The target is a nucleotidyltransferase from Nitrospinota.

Target sequence: MSTFPGSKINVTQTPSSQKKVLLTHLDWNLQRLDEALKQESTDYFKGAALQRFGHTYTMAIKSIRGFENLEEGNEETNDEQYIKLANQKGWVENLPQWLEMVADFKLINQKNDKQVTETVYAKLPQYYQAIKTLYSNLKSLI

Starting minibinder sequence: DDELAEAVEELLELLAPDPEEAEAYRRYLRAFYAALEEALEEDDGDEDSEAVYRSYYEELMEQIRDEIDFVKHRQRRRRAQ

The two are predicted to dock like this:
């Protein structure tokens, strides 16, 4: 059907309306994470903050992918590659911190003992700020 | 659909003693629904797009259920102080 010119090179653009949905959801996740971080540091609230971090991180990656207008053949790309590209675009400002965040997200999903919980929980305020900065940068593009 | 409306109603009732927090939540629901409605109008009839938007509804439902649990727990802690 498609001729050789243009048939393989076409890149599907994420609609502006879908980008708005992504960022509305991300902003909500950020506010819920912030709320959990303001509570007492009980085991329950630490667990809630970690859960909300997981949701916020996942939404951040979805938002990065949506704004990168996923190219065909990217299905094997891991989160680090999405983040590195976002850093090249200026959306992600502290690359070492984001790579640490990727590792911590994987860690809390693999095991959730007390040491892991305490270590990652202590970093959540800085991760919140990093993702909020990403949100602001992406928001400015729409 | 009916389940989301019921969950939202339950959450807003739990938040009623804190009108500022309840209004913040209403503000987000309005913004989210408005963005989603705009997206559905632009992509109407595209089955792949509808599946993506349905997944956003399902994520919202899960988060509202988690929020209900969180608010109940937070209220118990505040009463215990």
């Amino acid at each position: 059907m498609s001729t050789f010119p243009g048939s393989k090179i076409n890149v599907t653009q994420t609609p502006s309306s879908q980008k708005k949905v992504l960022l509305t959801h991300l902003d909500w996740n950020l506010q819920r994470l912030d709320e959990a971080l303001k509570q007492e540091s009980t085991d329950y609230f630490k667990g809630a903050a970690l859960q909300r971090f997981g949701h916020t991180y996942t939404m951040a990656i979805k938002s990065i992918r949506g704004f990168e207008n996923l190219e065909e053949g990217n299905e094997e790309t891991n989160d680090e590659q999405y983040i590195k590209l976002a850093n090249q675009k200026g959306w992600v400002e502290n690359l070492p911190q984001w790579l640490e965040m990727v590792a911590d997200f994987k860690l809390i999903n693999q095991k959730n003992d007390k040491q892991v919980t305490e270590t990652v929980y202590a970093k959540l305020p800085q991760y919140y700020q990093a993702i909020k900065t990403l949100y602001s940068n992406l928001k400015s593009l729409i | 659909d009916d389940e989301l409306a019921e969950a939202v109603e339950e959450l807003l009732e739990l938040l009623a003693p804190d009108p500022e927090e309840a209004e913040a939540y209403r503000r987000y629901l309005r913004a989210f629904y408005a963005a989603l409605e705009e997206a559905l109008e632009e992509d109407d009839g595209d089955e792949d797009s509808e599946a993506v938007y349905r997944s956003y509804y399902e994520e919202l439902m899960e988060q509202i259920r988690d929020e209900i649990d969180f608010v109940k727990h937070r209220q118990r802690r505040r009463r215990a102080q």

All structures and binding outcomes here are computed predictions rather than measurements.

The first mutant has proline in place of Leu60 and isoleucine in place of Arg74, both in the binder's third helix. Predicted binding is far weaker than for the starting design. Pro60 rests against target His25, but proline lacks the amide hydrogen a helix needs and probably strains the backbone. Ile74 still touches target Phe45 while giving up arginine's salt bridge to Glu35 and contact with Gln39. Either swap could be responsible, and neither is kept.

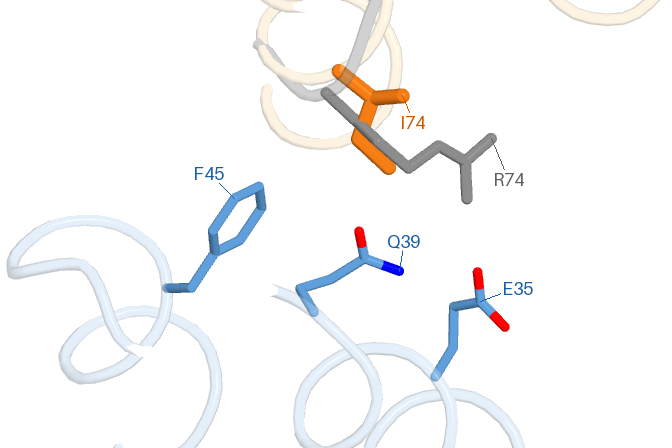
Isoleucine (orange, new) in place of Arg74 (gray, old), with target Glu35, Gln39 and Phe45 in blue. Each close-up shows one of several predicted models, with close polar atoms joined by dashes; some don't hold up in repeat predictions, and the text doesn't count them.

Methionine in place of Phe32, in the second helix, together with glutamate in place of His73, in the third, is predicted to be neutral. Met32 covers target Thr24 and His25 as the ring did, and Glu73 stays against target Tyr44 and Phe45. The preserved contacts may explain the tolerance. The starting design stays.

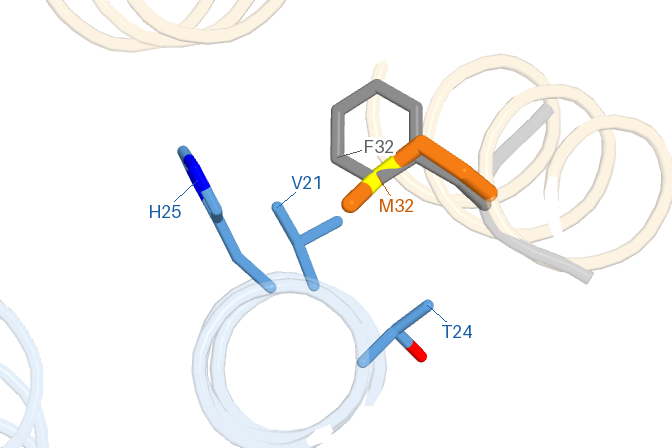
Methionine in place of Phe32, with target Val21, Thr24 and His25.

With methionine in place of Phe32 and isoleucine in place of Ala35, the binder ranks far worse. Ala35 lies against target Lys20 and Val21; the bulkier isoleucine meets Val21 and Thr24 instead, and the binder shifts. Binder Glu38 loses its salt bridge to target Lys20, and binder Glu42 its hydrogen bond to target Ser17. Since Met32 is tolerated in the previous pair, crowding at position 35 is the likelier cause.

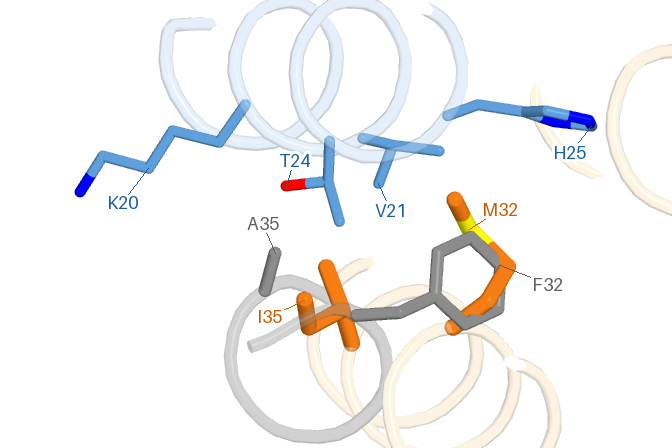
Isoleucine in place of Ala35 and methionine in place of Phe32, with target Lys20, Val21, Thr24 and His25.

Aspartate in place of Glu21, in the second helix, lowers predicted affinity. Glu21 sits near the like charge of target Glu35, while the shorter aspartate makes no lasting contact. Binder Arg74 also leaves target Gln39. These small changes do not clearly explain the result.

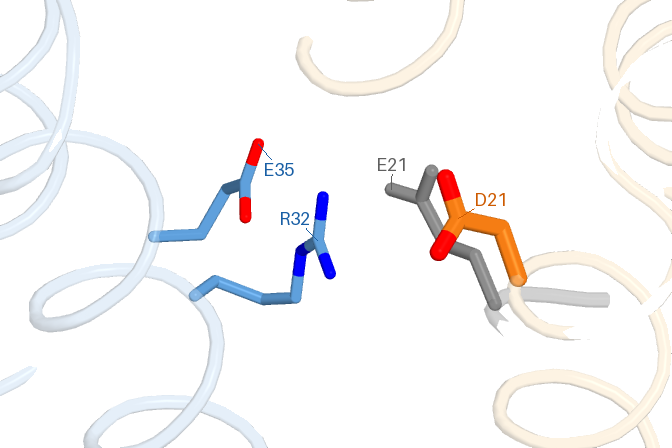
Aspartate in place of Glu21, with target Arg32 and Glu35.

A mutant with lysine in place of Glu59 and arginine in place of Glu67 is predicted to bind more weakly. These third-helix glutamates form salt bridges, Glu59 with target Lys62 and Glu67 with target Arg32 and Arg52. The swaps set positive charges beside those same partners. Arg67 does reach target Trp28 and Glu35, but repulsion probably outweighs that gain.

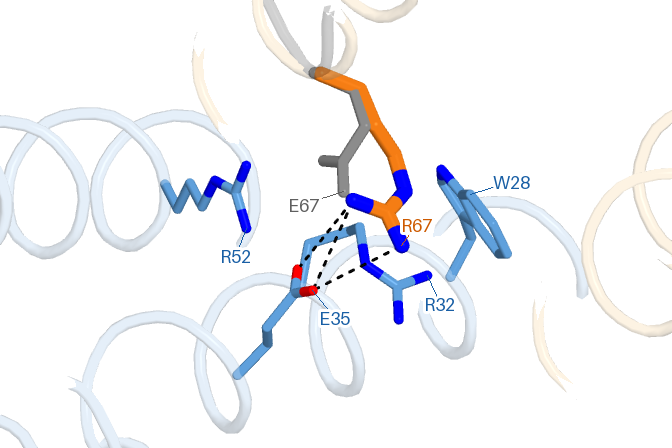
Arginine in place of Glu67, with target Trp28, Arg32, Glu35 and Arg52.

Lysine in place of Arg77, near the binder's C terminus, is predicted to be deleterious. Arginine pairs with target Glu40 and leans on Phe45, whereas lysine holds neither. The charge is unchanged, so the reach and flat shape of the guanidinium group seem to matter.

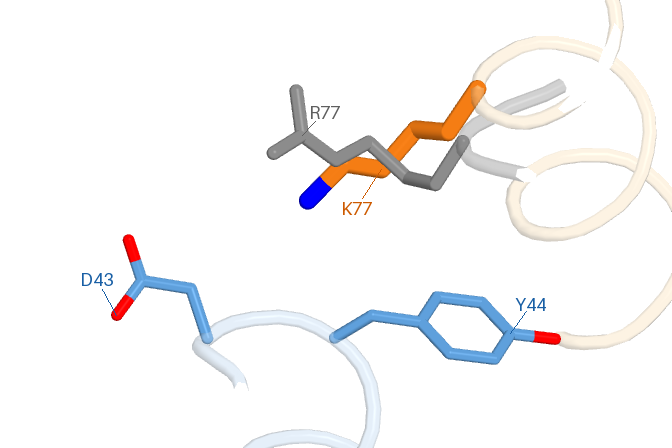
Lysine in place of Arg77, with the old binder laid onto the new pose and target Asp43 and Tyr44 drawn.

With lysine in place of Glu38 and histidine in place of Glu59, predicted binding is weaker. The salt bridges to target Lys20 and Lys62 disappear. His59 settles among target His25, His55 and Met59, but Lys38 finds no partner. The new packing apparently fails to repay the lost charge pairing.

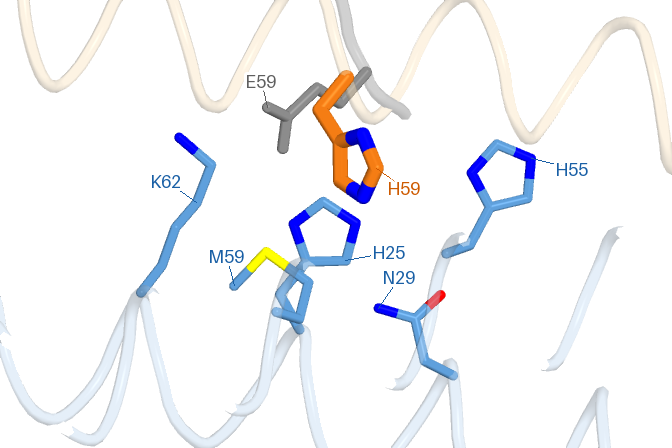
Histidine in place of Glu59, with target His25, Asn29, His55, Met59 and Lys62.

Histidine in place of Glu21 ranks worse. It removes the like charge beside target Glu35 but only grazes that residue, and binder Arg74 again loses target Gln39. As with aspartate, easing an apparent repulsion brings no benefit, for reasons the contacts leave unclear.

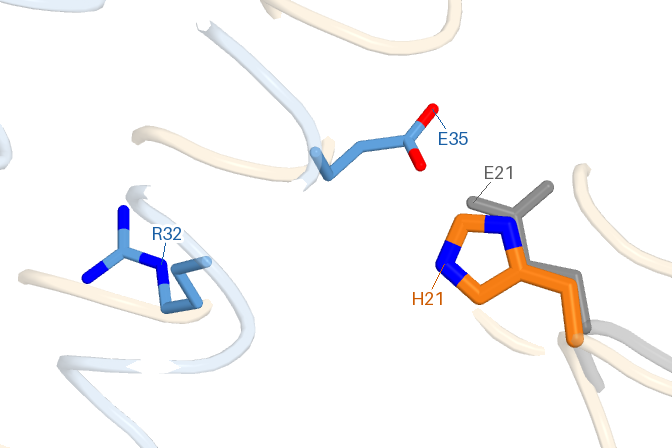
Histidine in place of Glu21, with target Arg32 and Glu35.

Isoleucine in place of His73 and tyrosine in place of Arg77 leave predicted affinity about the same. Ile73 lets go of target Tyr44 and Phe45, while Tyr77 trades target Glu40 and Phe45 for Tyr44. Gains elsewhere, including a salt bridge from binder Glu21 to target Arg32, may offset the losses. The pair is not carried forward.

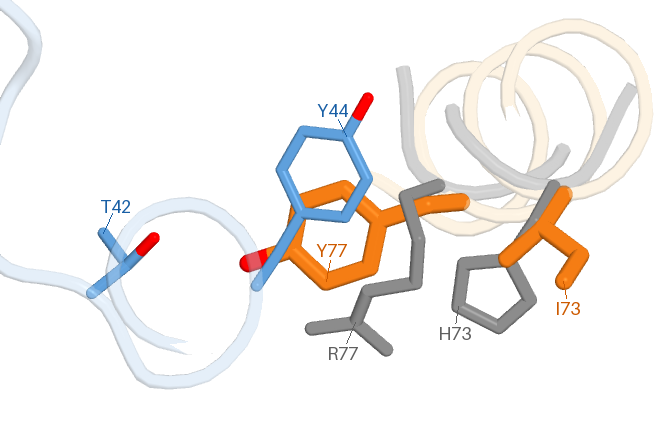
Tyrosine in place of Arg77 and isoleucine in place of His73, with the old binder laid onto the new pose and target Thr42 and Tyr44 drawn.

Phenylalanine in place of both Tyr53 and Tyr56, early in the third helix, is predicted to be neutral. Phe53 keeps the contact with target Gln18, and Phe56 still covers target Val21 and Leu22 while adding Met59. In this design the rings seem to matter more than their hydroxyls. The starting sequence remains the best design so far.

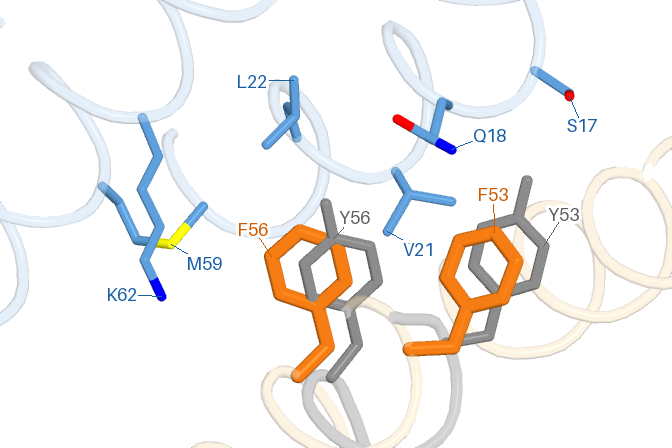
Phenylalanine in place of Tyr53 and Tyr56, with target Ser17, Gln18, Val21, Leu22, Met59 and Lys62.

Arginine in place of Glu62, in the binder's third helix, makes predicted binding far stronger. Neither side chain has a lasting contact with the target, so the effect appears indirect. Binder Tyr25 now lies against target Arg32 and hydrogen-bonds to it, and binder Phe32 moves from target Thr24 to Val21, although binder Glu42 loses its hydrogen bond to target Ser17. The swap may ease repulsion within this very acidic binder, but the contacts do not establish a cause. This mutant becomes the best design so far, and subsequent swaps are made on it.

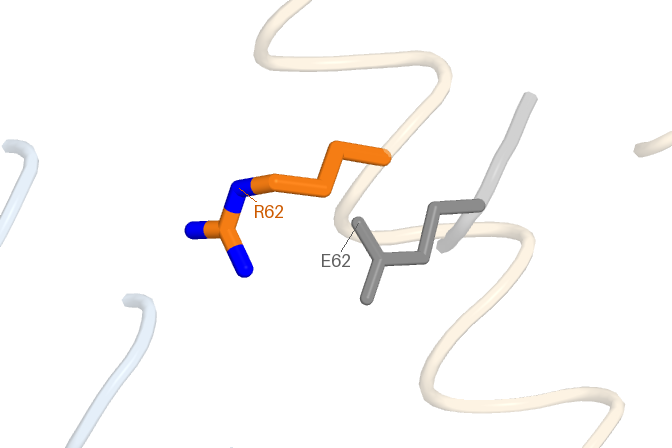
Arginine in place of Glu62, with no target residue near enough to draw.

Phenylalanine in place of Tyr25, in the second helix, ranks worse than the Arg62 design. Without its hydroxyl, the ring cannot hydrogen-bond to target Arg32 and lies against Trp28 instead. That polar link therefore looks useful, and tyrosine stays.

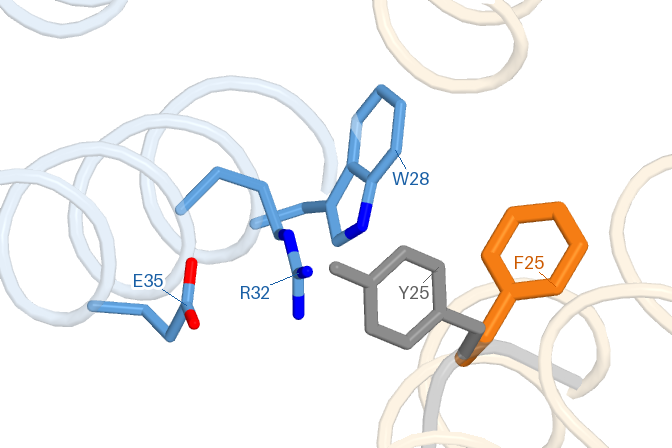
Phenylalanine in place of Tyr25, with target Trp28, Arg32 and Glu35.

For phenylalanine in place of Gln63 with alanine in place of Glu67, predicted affinity is lower. Gln63 hydrogen-bonds to target His25 and Asn29, and Glu67 pairs with target Arg32 and Arg52. Neither nonpolar replacement engages the target, and the binder shifts. The middle of the third helix seems to need polar groups, though the swaps cannot be judged separately.

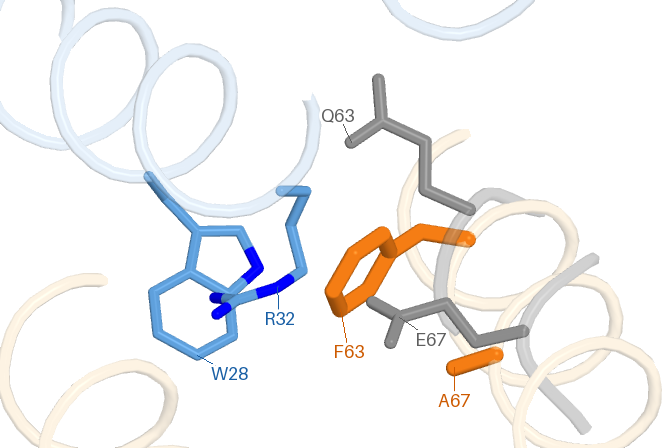
Phenylalanine in place of Gln63 and alanine in place of Glu67, with the old binder laid onto the new pose and target Trp28 and Arg32 drawn.

Methionine in place of Leu15, in the first helix, combined with aspartate in place of Glu67 is predicted to be deleterious. Leu15 only brushes target Arg32, and Met15 makes no regular contact. Asp67 keeps the salt bridges to target Arg32 and Arg52, but the binder moves and its Tyr25 loses hold of Arg32. The shorter acid may keep its partners only by drawing the binder out of position.

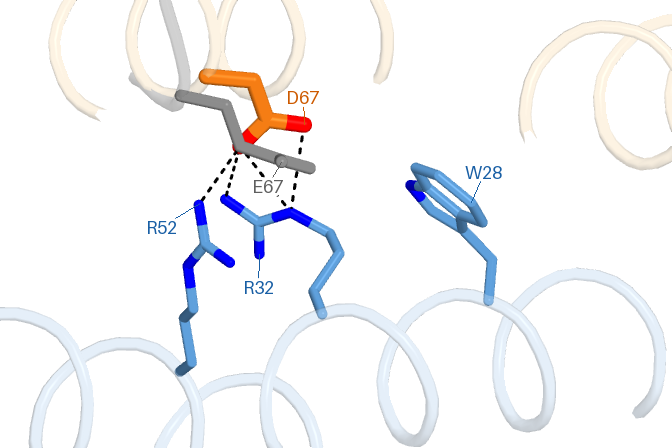
Aspartate in place of Glu67, with the old binder laid onto the new pose and target Trp28, Arg32 and Arg52 drawn.

Given aspartate in place of Glu42 and methionine in place of Phe70, the design is predicted to bind more weakly. Asp42 sits more firmly against target Ser17, while binder Tyr53 loses its hydrogen bond to that serine. Met70 covers the patch that Phe70 occupies in the Arg62 design: target Tyr44, Gly47, Ala48 and Gln51. A rigid ring may suit that surface better than a flexible chain, or the lost hydrogen bond may be the cost.

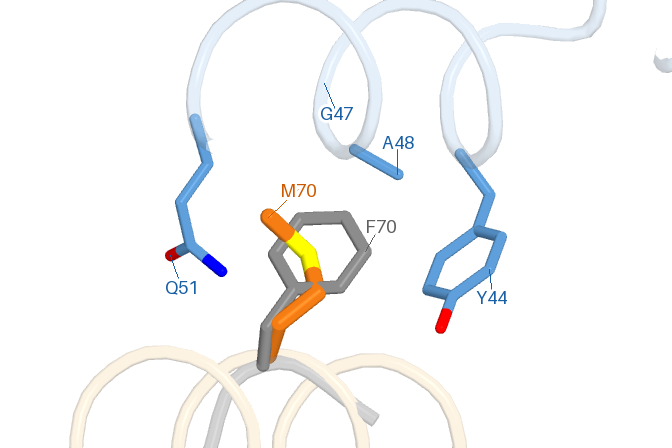
Methionine in place of Phe70, with target Tyr44, Gly47, Ala48 and Gln51.

Tyrosine in place of Ala39 with leucine in place of Tyr53 ranks far worse. Ala39 fits against target Ser17, whereas the large tyrosine reaches Gln18. Leu53 retains neither the hydrogen bond to target Ser17 nor the contact with Gln18, and the binder shifts. Added bulk on the second helix and a missing ring on the third could both contribute.

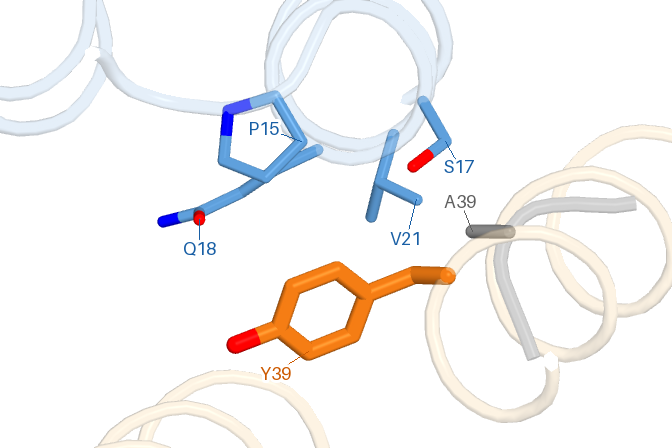
Tyrosine in place of Ala39, with target Pro15, Ser17, Gln18 and Val21.

With leucine in place of Ala31 and arginine in place of Tyr53, predicted affinity is far lower. Binder position 31 only skims target Thr24 in either form. Arg53 abandons target Ser17 and Gln18, and as the binder moves, its Ala39 and Tyr56 lose their respective contacts there too. Loss of the aromatic ring is a plausible cause, although no mutant changes position 53 alone.

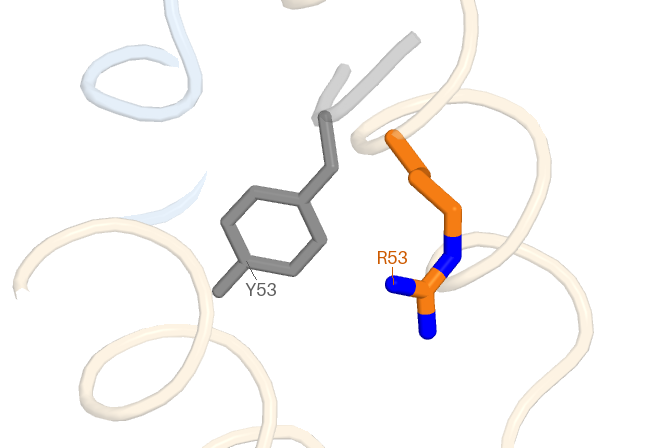
Arginine in place of Tyr53, with the old binder laid onto the new pose and no target residue near enough to draw.

Asparagine in place of Val71, in the third helix, gives far weaker predicted binding. Valine only lightly touches target Tyr44, and asparagine has no stable contact. However, neighbouring binder Phe70 comes away from target Tyr44 and Gly47. The nonpolar valine may help position that ring in a way that asparagine, polar and a poor helix former, cannot.

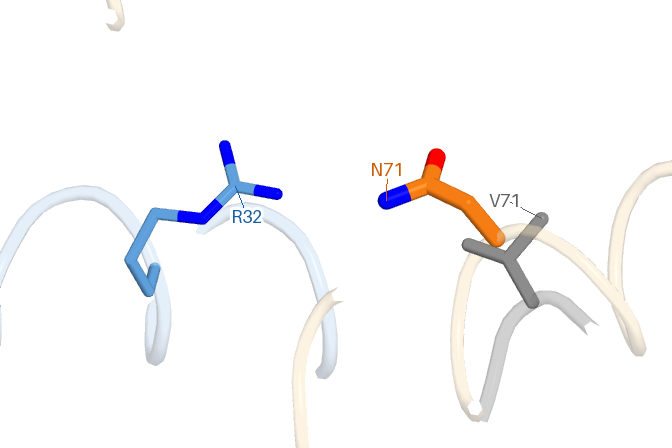
Asparagine in place of Val71, with the old binder laid onto the new pose and target Arg32 drawn.

A mutant with glutamine in place of Tyr28 and glutamate in place of His73 is predicted to bind more tightly. On the second helix, Tyr28 lies across target Asp27, Trp28 and Gln31. Glutamine stays against Trp28 and Gln31, and its amide adds a hydrogen bond to Gln31, although binder Glu67 loses its salt bridge to target Arg32. Binder position 73 has no lasting contact before or after. The new hydrogen bond is a plausible explanation, but neither swap is tested alone. Both are kept.

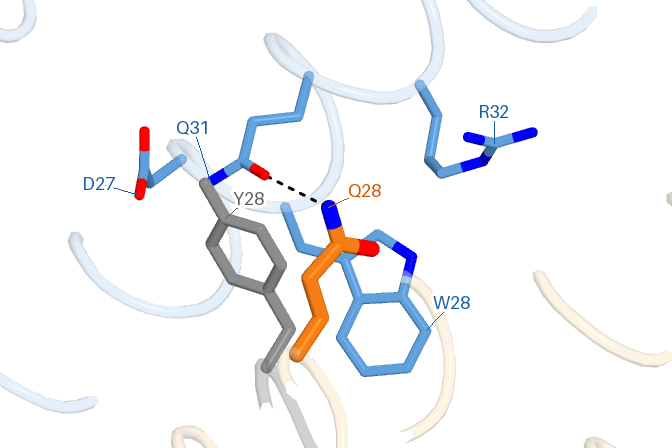
Glutamine in place of Tyr28, with target Asp27, Trp28, Gln31 and Arg32.

The best design overall carries Gln28, Arg62 and Glu73. It ranks far better than the start, and its interface is predicted with confidence.

Final sequence: DDELAEAVEELLELLAPDPEEAEAYRRQLRAFYAALEEALEEDDGDEDSEAVYRSYYEELMRQIRDEIDFVKERQRRRRAQ

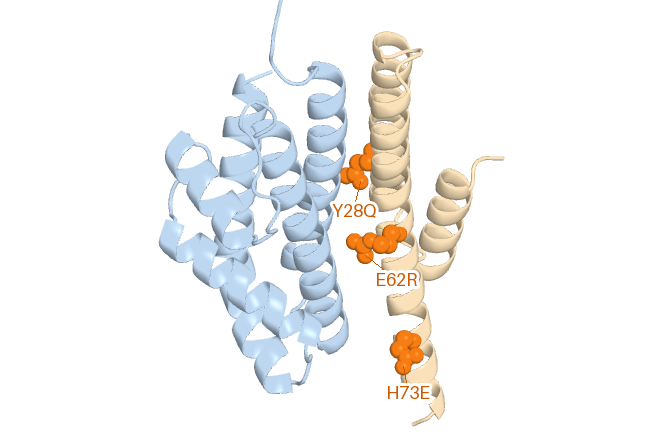
The final complex, with the target pale blue, the binder pale orange and side chains that differ from the start as orange spheres.

Against this target, the predictions favor an interface carried by the binder's second and third helices. At one end, they favor small residues at binder positions 35 and 39 and aromatic rings at 53 and 56, facing target Ser17, Gln18, Val21 and Leu22. Binder position 32 suits a large nonpolar side chain against target Val21 and His25. At the other end, they favor binder Phe70 against the target's Tyr44 to Gln51 patch, with valine at 71 and arginine retained at 74 and 77.

The favored polar pairings are binder Tyr25 with target Arg32, binder Gln28 with target Gln31, and binder Gln63 with target His25 and Asn29. Glutamate is preferred at binder positions 21, 38 and 67, opposite target Arg32, Lys20 and Arg52, and also at 59. Arginine at binder position 62 is strongly favored without any steady contact, while 73 appears tolerant. With the caution that many swaps come in pairs, the predictions argue against proline within the third helix, bulk at 35 or 39, loss of the ring at 53, asparagine at 71, and shortening the interface glutamates or reversing their charge.